A tryptophan on one strand of the target, flanked by basic residues and lying near a leucine and a proline, marks the site studied here. The target is a zinc finger protein from Saccharopolyspora, possibly a single domain of it, and the binder is an antibody Fv. All structures and binding effects described here are predictions, not measurements.

Target sequence: MRETVYWLVGPGAKVRHAVEFAPGTFPGGQLLPTVCHRWIKVPFAGRGAAIDAITDRCHDCTDSVRPHQPCEVTWNA

Starting antibody: VH: EVKLLESGPGLVAPSESLSITCTISGFSITKNYVSWIRQPPGKGLEWLGVIMRNGFTTFNSLFKSRLSITRDNSKSQVFLEMDSLQTDDTAMYYCAKAGPNQPIAYWGQGTSVTVSS VL: EIVMTQSPKFMSTSIGDRVNITCKATQNIDDFVTWYQQKPGQSPQALIFLASKRATGVPARFTGSGSGTDFTLTINNVKSEDLADYFCLQSSSTTNTFGSGTKLEIK

This is the structural model for those sequences.
């Protein structure tokens, strides 16, 4: 079974970070660990298009994800 | 039920190495983050480092040159190694698991390490 | 590295009192602060996460406030079981830093 990682933009972030928990099962603002040992908040519903346009990914998260080849989901609240 | 149990040598002579085992049940160490923290007698908590899902490690810069964190996935064990111990490395050593809301959520009971001749 | 300066180091108080414990970060850490309680002979337990949110089972008399660099844990109506050491933790960076700790004693 492949694990799933979710690439999301926390409030105020400029890049996407990968988390291994489905963000929709958590309320906005909840703290989740990233795969690179940072911590981000689940984004709030109804985020604007500027947030959805952020496509750059955290380099440390990318390096952590690559060897495991998980199923990857771009999360847009 | 999440459980972490530390097991170490108790007494270590100065300049020797420390090895502590964290034995884990109730979660997968390849799907979670395990941190190491210590507490010298009567003093505060010192974060030592973490092993992440992919096996990568990050360490407190003050200890980085002396620390190693590894794991054995088949035994559900995480290991802390520390070189060149001195008397000020005397402390209670904890392993801990991160949670969704908390960077350090589930703590082991700790194991006491005394560095003395 | 982010340093967390915690004060006071010691506090002696009476049952029913209100206690404030502060942590100051050397740089902006938004609200990435967790407060821990460590009772004598026990491992630490989380009280407050994200600066102001109570962990499950934590009594309402524990509150957290602050953002940016200055953070406060407030204990209202202190009880005898609140005899403990208290620590803040920053989790804004890839490494974590604890505050130096506060020993709370009950008169």
């Amino acid at each position: 079974m492949r694990e799933t990682v979710y690439w999301l933009v926390g409030p105020g972030a400029k890049v996407r970070h990968a988390v291994e928990f489905a963000p929709g099962t958590f309320p906005g603002g909840q703290l989740l660990p990233t795969v690179c040992h940072r911590w981000i908040k689940v984004p709030f519903a109804g985020r604007g298009a500027a947030i959805d346009a952020i496509t750059d990914r955290c380099h440390d998260c990318t390096d952590s994800v690559r060897p495991h080849q998980p199923c990857e989901v771009t999360w847009n609240a | 039920e999440v459980k972490l149990l530390e097991s170490g040598p108790g007494l270590v002579a100065p300049s020797e190495s420390l090895s502590i085992t964290c034995t884990i049940s109730g979660f997968s160490i390849t799907k979670n983050y395990v941190s190491w923290i210590r507490q010298p007698p009567g003093k505060g908590l010192e974060w030592l480092g973490v092993i992440m899902r992919n096996g990568f490690t990050t360490f407190n810069s003050l200890f980085k040159s002396r620390l190693s964190i590894t794991r054995d996935n088949s035994k559900s064990q995480v290991f802390l190694e520390m070189d060149s111990l001195q008397t000020d490395d005397t402390a209670m050593y904890y392993c801990a698991k991160a949670g969704p809301n908390q960077p350090i959520a589930y703590w082991g009971q700790g194991t006491s390490v005394t560095v003395s001749s | 590295e982010i340093v967390m300066t915690q004060s006071p180091k010691f506090m002696s108080t009476s049952i029913g009192d209100r206690v404030n414990i502060t942590c100051k970060a050397t740089q902006n850490i938004d609200d990435f602060v967790t407060w821990y309680q460590q009772k004598p002979g026990q491992s630490p337990q989380a009280l407050i996460f994200l600066a102001s949110k109570r962990a499950t089972g934590v009594p309402a008399r524990f509150t957290g406030s602050g953002s940016g660099t200055d953070f406060t844990l407030t204990i209202n109506n202190v009880k005898s079981e609140d005899l403990a050491d208290y620590f803040c933790l920053q989790s804004s960076s890839t490494t974590n830093t604890f505050g130096s700790g506060t020993k709370l004693e009950i008169k």

Numbering runs sequentially along each chain. Antibody residues are labelled heavy-chain or light-chain, and all others belong to the target. Each round mutates the parent, meaning the best design so far.

The first round is light-chain F32I in CDR-L1, where the phenylalanine rests against Leu31, Trp39 and Lys41. Does this mutation make the antibody a weaker binder?

Result: No, it is predicted to be a stronger one, and it becomes the parent. The isoleucine only grazes Leu31 and Trp39, so contacts alone do not explain the gain. A smaller hydrophobic side chain may simply fit more comfortably.

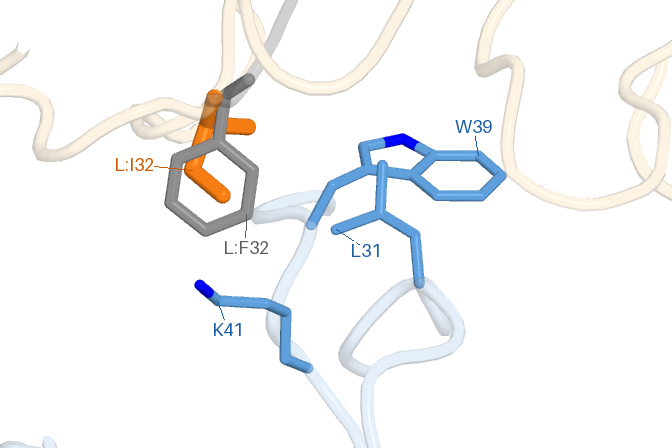
Light-chain F32I beside Leu31, Trp39 and Lys41, with the old side chain gray, the new one orange and target residues blue. These views use one predicted model apiece and draw its polar contacts as dashes; a bond that most other predictions lack is treated as absent in the text.

Light-chain Ser93 in CDR-L3 lies just within reach of His37 and Arg38. Following S93H, how does the antibody compare with the parent?

Result: It is predicted to bind comparably, and the parent stays. The histidine remains at the same fringe, which probably leaves its ring little to do.

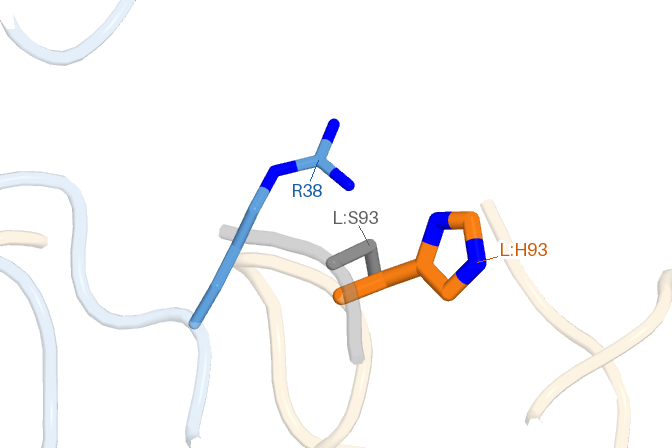
Light-chain S93H near Arg38.

Light-chain S93R puts a positive charge in place of that same peripheral serine. Is it correct to say that this variant outperforms the parent?

Result: Incorrect; predicted binding is on par. The arginine comes close to Arg38, yet the like charges carry no evident cost, perhaps because water screens them.

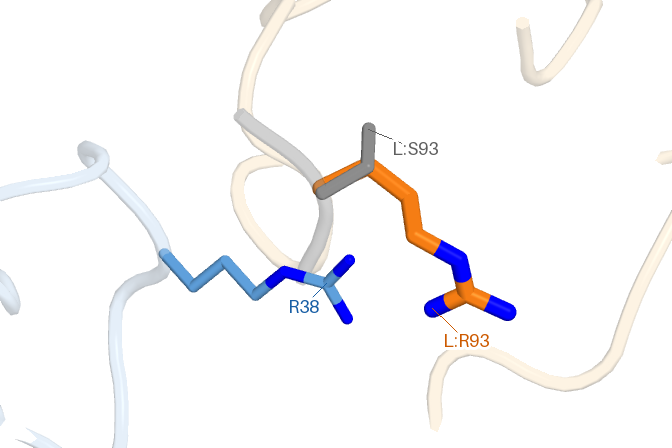
Light-chain S93R near Arg38.

Light-chain Leu50 in CDR-L2 contacts Leu31 and Lys41. Would L50V be expected to raise or lower binding?

Result: Neither; it would likely leave binding unchanged. The shorter valine still meets Leu31 but no longer reaches Lys41, suggesting that the latter contact is dispensable.

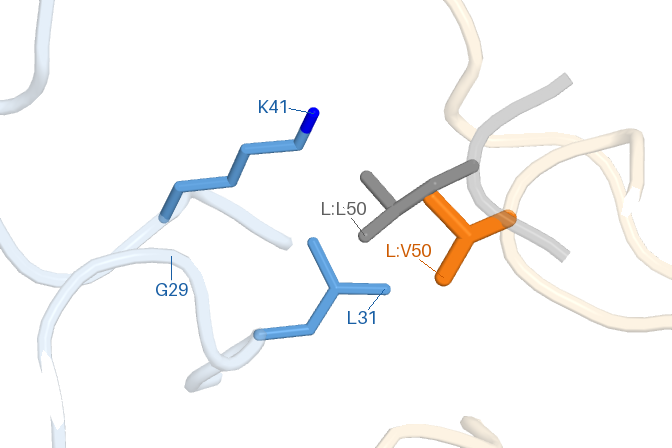
Light-chain L50V with Gly29, Leu31 and Lys41.

Heavy-chain Asn101 in CDR-H3 lies against Gln30 and hydrogen-bonds to the backbone of Leu31. Does N101M weaken binding?

Result: Yes, predicted binding is weaker, and the mutation is dropped. Methionine keeps the Gln30 contact but has no amide to pair with the backbone, which is the likely cost.

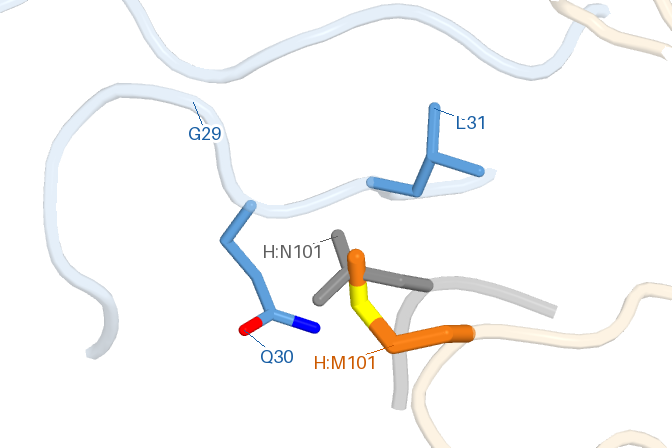
Heavy-chain N101M with Gly29, Gln30 and Leu31.

The next round combines heavy-chain M52W in CDR-H2 with heavy-chain P103M in CDR-H3. The original methionine touches Val35 and His37, and the proline sits against Trp39. How does the double mutant compare with the parent?

Result: It is predicted to bind far worse and is discarded. The model cannot place it reliably on the target, so its contacts are unknown. Crowding by the tryptophan or loosening of the loop without its proline could each be responsible.

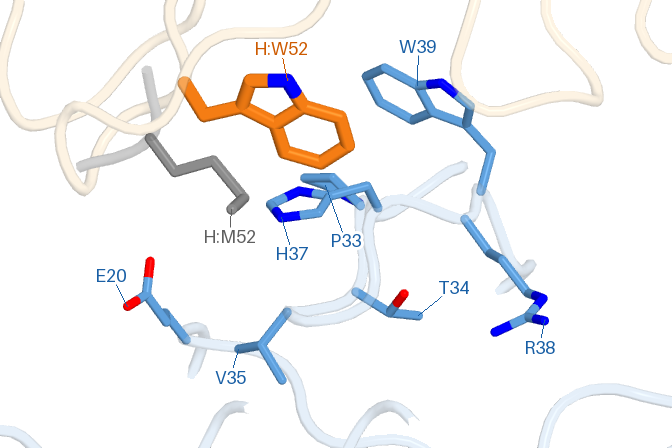
Heavy-chain M52W with Glu20 and nearby residues from Pro33 to Trp39.

Light-chain S92N and S93A come together in CDR-L3. The first serine hydrogen-bonds to Arg38 through its own backbone, while the second skims His37 and Arg38. Is it correct that this pair outperforms the parent?

Result: Incorrect; the prediction puts them level. The hydrogen bond disappears and both new residues make only glancing contact, again suggesting a tolerant edge.

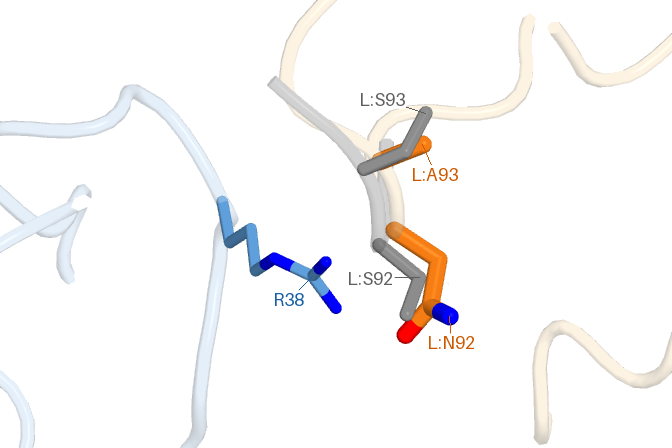
Light-chain S92N and S93A near Arg38.

In CDR-H2, heavy-chain Asn54 hardly reaches Glu20, and heavy-chain Phe56 leans on His68. Would N54Q together with F56Y be expected to raise or lower binding?

Result: Raise it, and by a large predicted margin, making this the new parent. The glutamine lies along Glu3 and Glu20, hydrogen-bonds to the Thr4 backbone, and bonds to Glu20 through its own backbone. The tyrosine spreads across Val5, Val35, Ser64 and His68, while heavy-chain Met52 gains Glu20, Pro33 and Thr34 and leaves His37. Broader seating of the loop probably explains the gain, though neither mutation can be credited alone.

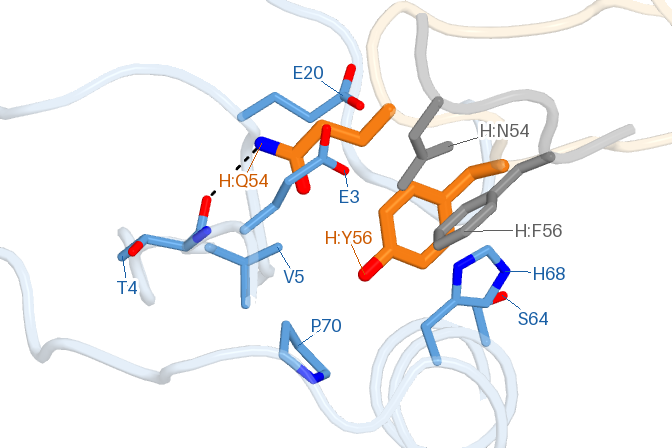
Heavy-chain N54Q and F56Y with Glu3, Thr4, Val5, Glu20, Ser64, His68 and Pro70.

Heavy-chain Val50 in CDR-H2 touches His37. Does V50W make the antibody a weaker binder?

Result: No, predicted binding is unchanged, so the valine stays. The tryptophan reaches Pro33 and Trp39 as well as His37. There appears to be room for it, but the extra contact brings no clear benefit.

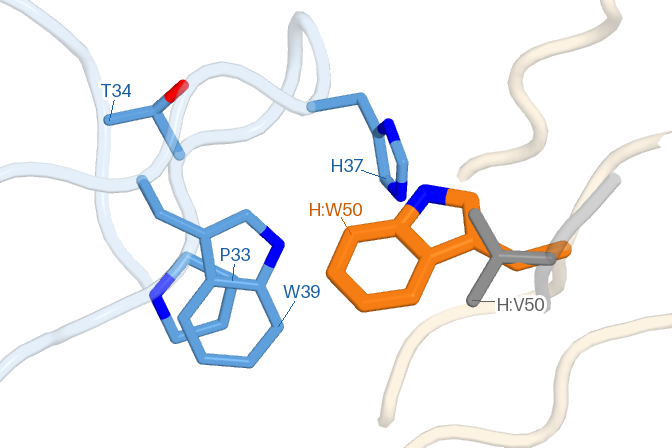
Heavy-chain V50W with Pro33, Thr34, His37 and Trp39.

Heavy-chain Tyr56 covers Val5, Val35, Ser64 and His68. Following Y56N, how does the antibody compare with the parent?

Result: It is expected to bind comparably, and the tyrosine is retained. Asparagine gives up the ring's packing but hydrogen-bonds to the Val35 backbone, and heavy-chain Tyr33 gains a bond to the Thr34 backbone. These polar links may offset the loss.

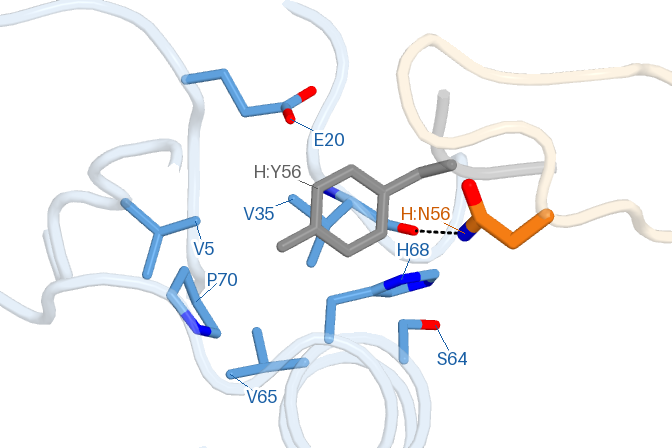
Heavy-chain Y56N with Val5, Glu20, Val35, Ser64, Val65, His68 and Pro70.

This round pairs heavy-chain M52N with light-chain S91Y in CDR-L3. The methionine spans Glu20, Pro33, Thr34 and Val35, and the serine sits against Trp39, sharing a backbone-to-backbone hydrogen bond with it. Is it correct that the variant outperforms the parent?

Result: Incorrect; it is predicted to underperform badly and is set aside. The asparagine hydrogen-bonds to Glu20 but abandons Pro33 through Val35. The tyrosine preserves the Trp39 interactions and adds Leu31. Lost methionine packing is a plausible cause, although the two effects are not separated.

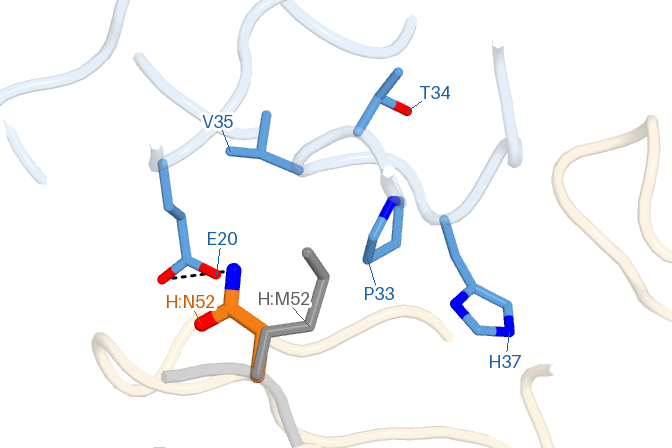
Heavy-chain M52N with Glu20, Pro33, Thr34, Val35 and His37.

Light-chain S91F alone replaces that serine beside Trp39. Would it be expected to raise or lower binding?

Result: Neither, most likely. The ring contacts Leu31 and Trp39, but the backbone hydrogen bond is lost, as is packing on Trp39 by heavy-chain Ala98 and light-chain Ile32. Gains and losses may cancel. Tolerance of a ring here also casts more suspicion on heavy-chain M52N in the previous round.

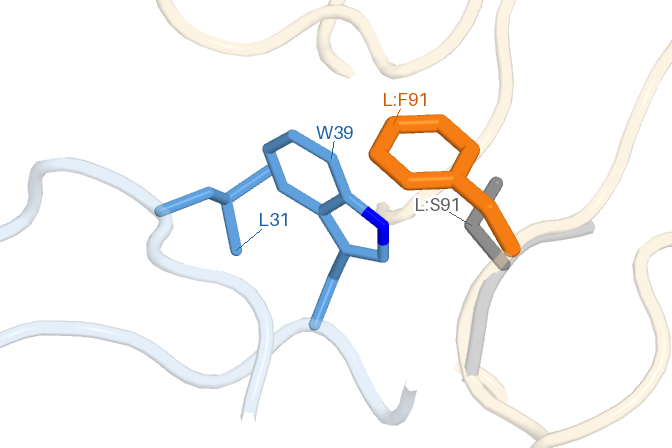
Light-chain S91F with Leu31 and Trp39.

Heavy-chain Gln54 contacts Glu3 and Glu20, with hydrogen bonds to Thr4 and Glu20. Does Q54A weaken binding?

Result: No, computed binding is unchanged, and the parent stands. Alanine loses the Thr4 bond but keeps the Glu3 contact and its own backbone bond to Glu20, while heavy-chain Tyr56 picks up a hydrogen bond to Glu3. Backbone placement may matter more here than the side chain.

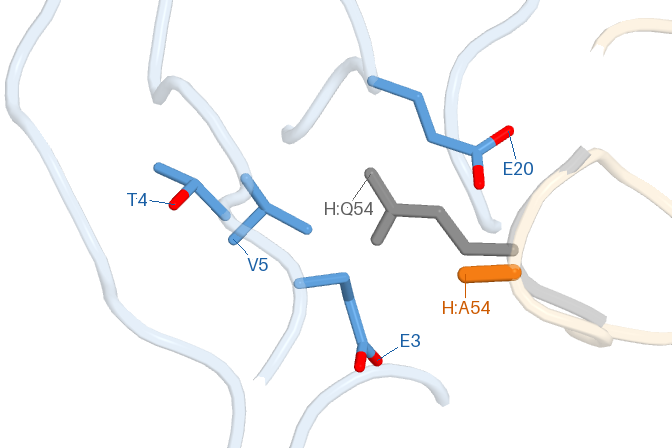
Heavy-chain Q54A with Glu3, Thr4, Val5 and Glu20.

Heavy-chain Pro103 rests against Trp39. Following P103Q, how does the antibody compare with the parent?

Result: It is predicted to bind far worse, so the proline stays. Glutamine still touches Trp39, and heavy-chain Pro100 newly meets Phe26 and Leu32, so lost contact is no explanation. Proline's rigid ring may hold CDR-H3 in shape, which would also fit the earlier double mutant containing heavy-chain P103M.

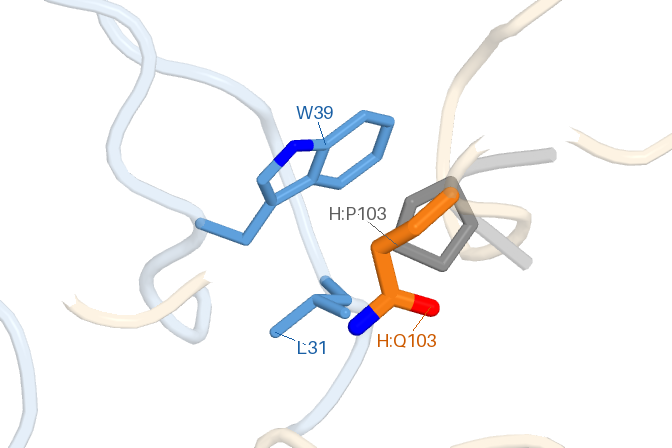
Heavy-chain P103Q with Leu31 and Trp39.

Heavy-chain N101H replaces the asparagine that touches Gln30 and bonds to the Leu31 backbone. Is it correct that this variant outperforms the parent?

Result: Incorrect; it is predicted to underperform and is not kept. Histidine only brushes both residues and, like methionine, misses the hydrogen bond. Polarity alone seems insufficient without the right reach and geometry.

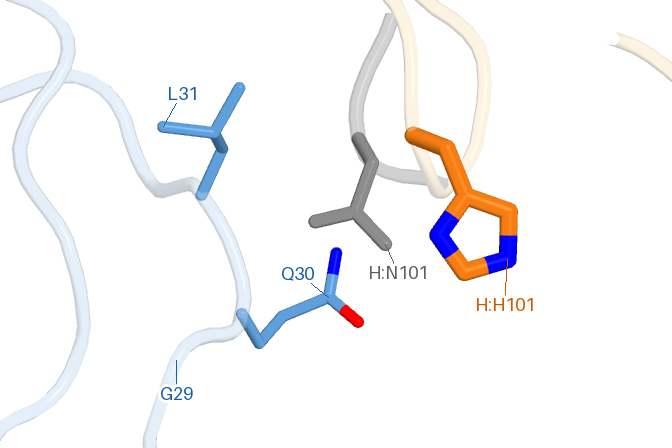
Heavy-chain N101H with Gly29, Gln30 and Leu31.

Heavy-chain Q54L is now paired with light-chain T94S in CDR-L3. The glutamine engages Glu3, Thr4 and Glu20, and the threonine lies against Cys36 and Arg38. Would the pair be expected to raise or lower binding?

Result: Neither; binding would likely stay the same, and so does the parent. Leucine loses the Thr4 bond but retains the Glu3 and Glu20 interactions, including the bond from its backbone. Serine trades packing for a hydrogen bond to the Cys36 backbone. Both positions appear accommodating.

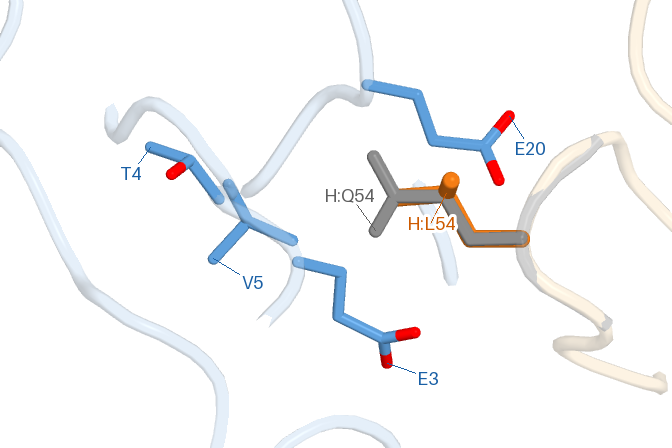
Heavy-chain Q54L with Glu3, Thr4, Val5 and Glu20.

Heavy-chain Arg53 in CDR-H2 lies against Glu20 and Phe21, and its backbone hydrogen-bonds to Glu20. Does R53A make the antibody a weaker binder?

Result: No, it is predicted to be a stronger one, and it becomes the parent. Alanine keeps the backbone bond and the Phe21 contact. Nearby, heavy-chain Tyr33 gains Trp39, heavy-chain Met52 regains His37, and heavy-chain Gln54 bonds to the Glu20 backbone. The arginine's salt bridge to Glu20 in the starting design is already absent by this round, so removing its bulk may let the loop settle at little cost.

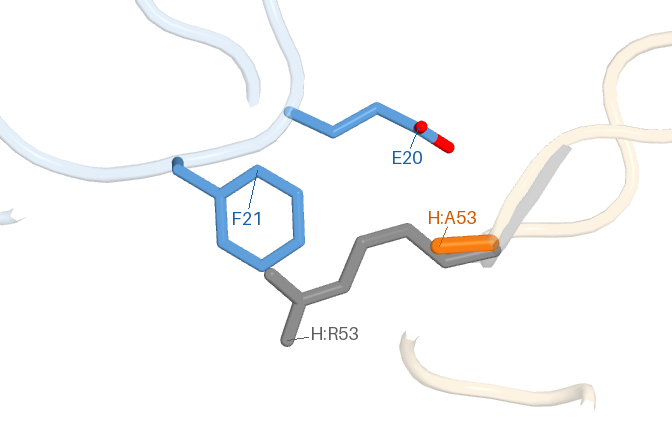
Heavy-chain R53A with Glu20 and Phe21.

The best design carries light-chain F32I and heavy-chain R53A, N54Q and F56Y. It is predicted to bind far better than the starting antibody, with a confidently modelled interface.

Final antibody: VH: EVKLLESGPGLVAPSESLSITCTISGFSITKNYVSWIRQPPGKGLEWLGVIMAQGYTTFNSLFKSRLSITRDNSKSQVFLEMDSLQTDDTAMYYCAKAGPNQPIAYWGQGTSVTVSS VL: EIVMTQSPKFMSTSIGDRVNITCKATQNIDDIVTWYQQKPGQSPQALIFLASKRATGVPARFTGSGSGTDFTLTINNVKSEDLADYFCLQSSSTTNTFGSGTKLEIK

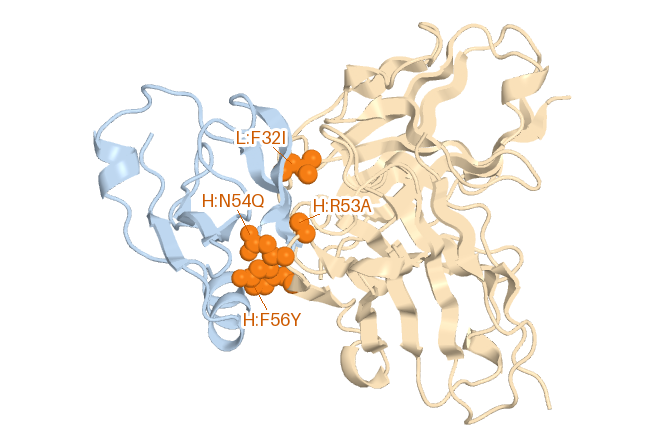
The whole final complex, with the target pale blue, the antibody pale orange and side chains that differ from the start shown as orange spheres.

The predictions favor a binder that surrounds Trp39 and Leu31 with compact side chains, notably proline at heavy-chain 103 and isoleucine at light-chain 32. They also favor asparagine at heavy-chain 101, bonded to the Leu31 backbone, and a flexible hydrophobic methionine at heavy-chain 52, lying across Pro33 through Val35 and His37. Beside Glu20, the preference is for a small residue at heavy-chain 53 and backbone hydrogen bonds from CDR-H2. Glutamine and tyrosine at heavy-chain 54 and 56 help as a pair, though each can then be replaced without a clear predicted loss.

The changes to avoid are removing the heavy-chain 103 proline, losing the hydrogen bond at heavy-chain 101 and, less certainly, making heavy-chain 52 bulky or short and polar. Larger rings at heavy-chain 50 or light-chain 91, and substitutions along the Arg38 edge, are tolerated but offer no predicted gain.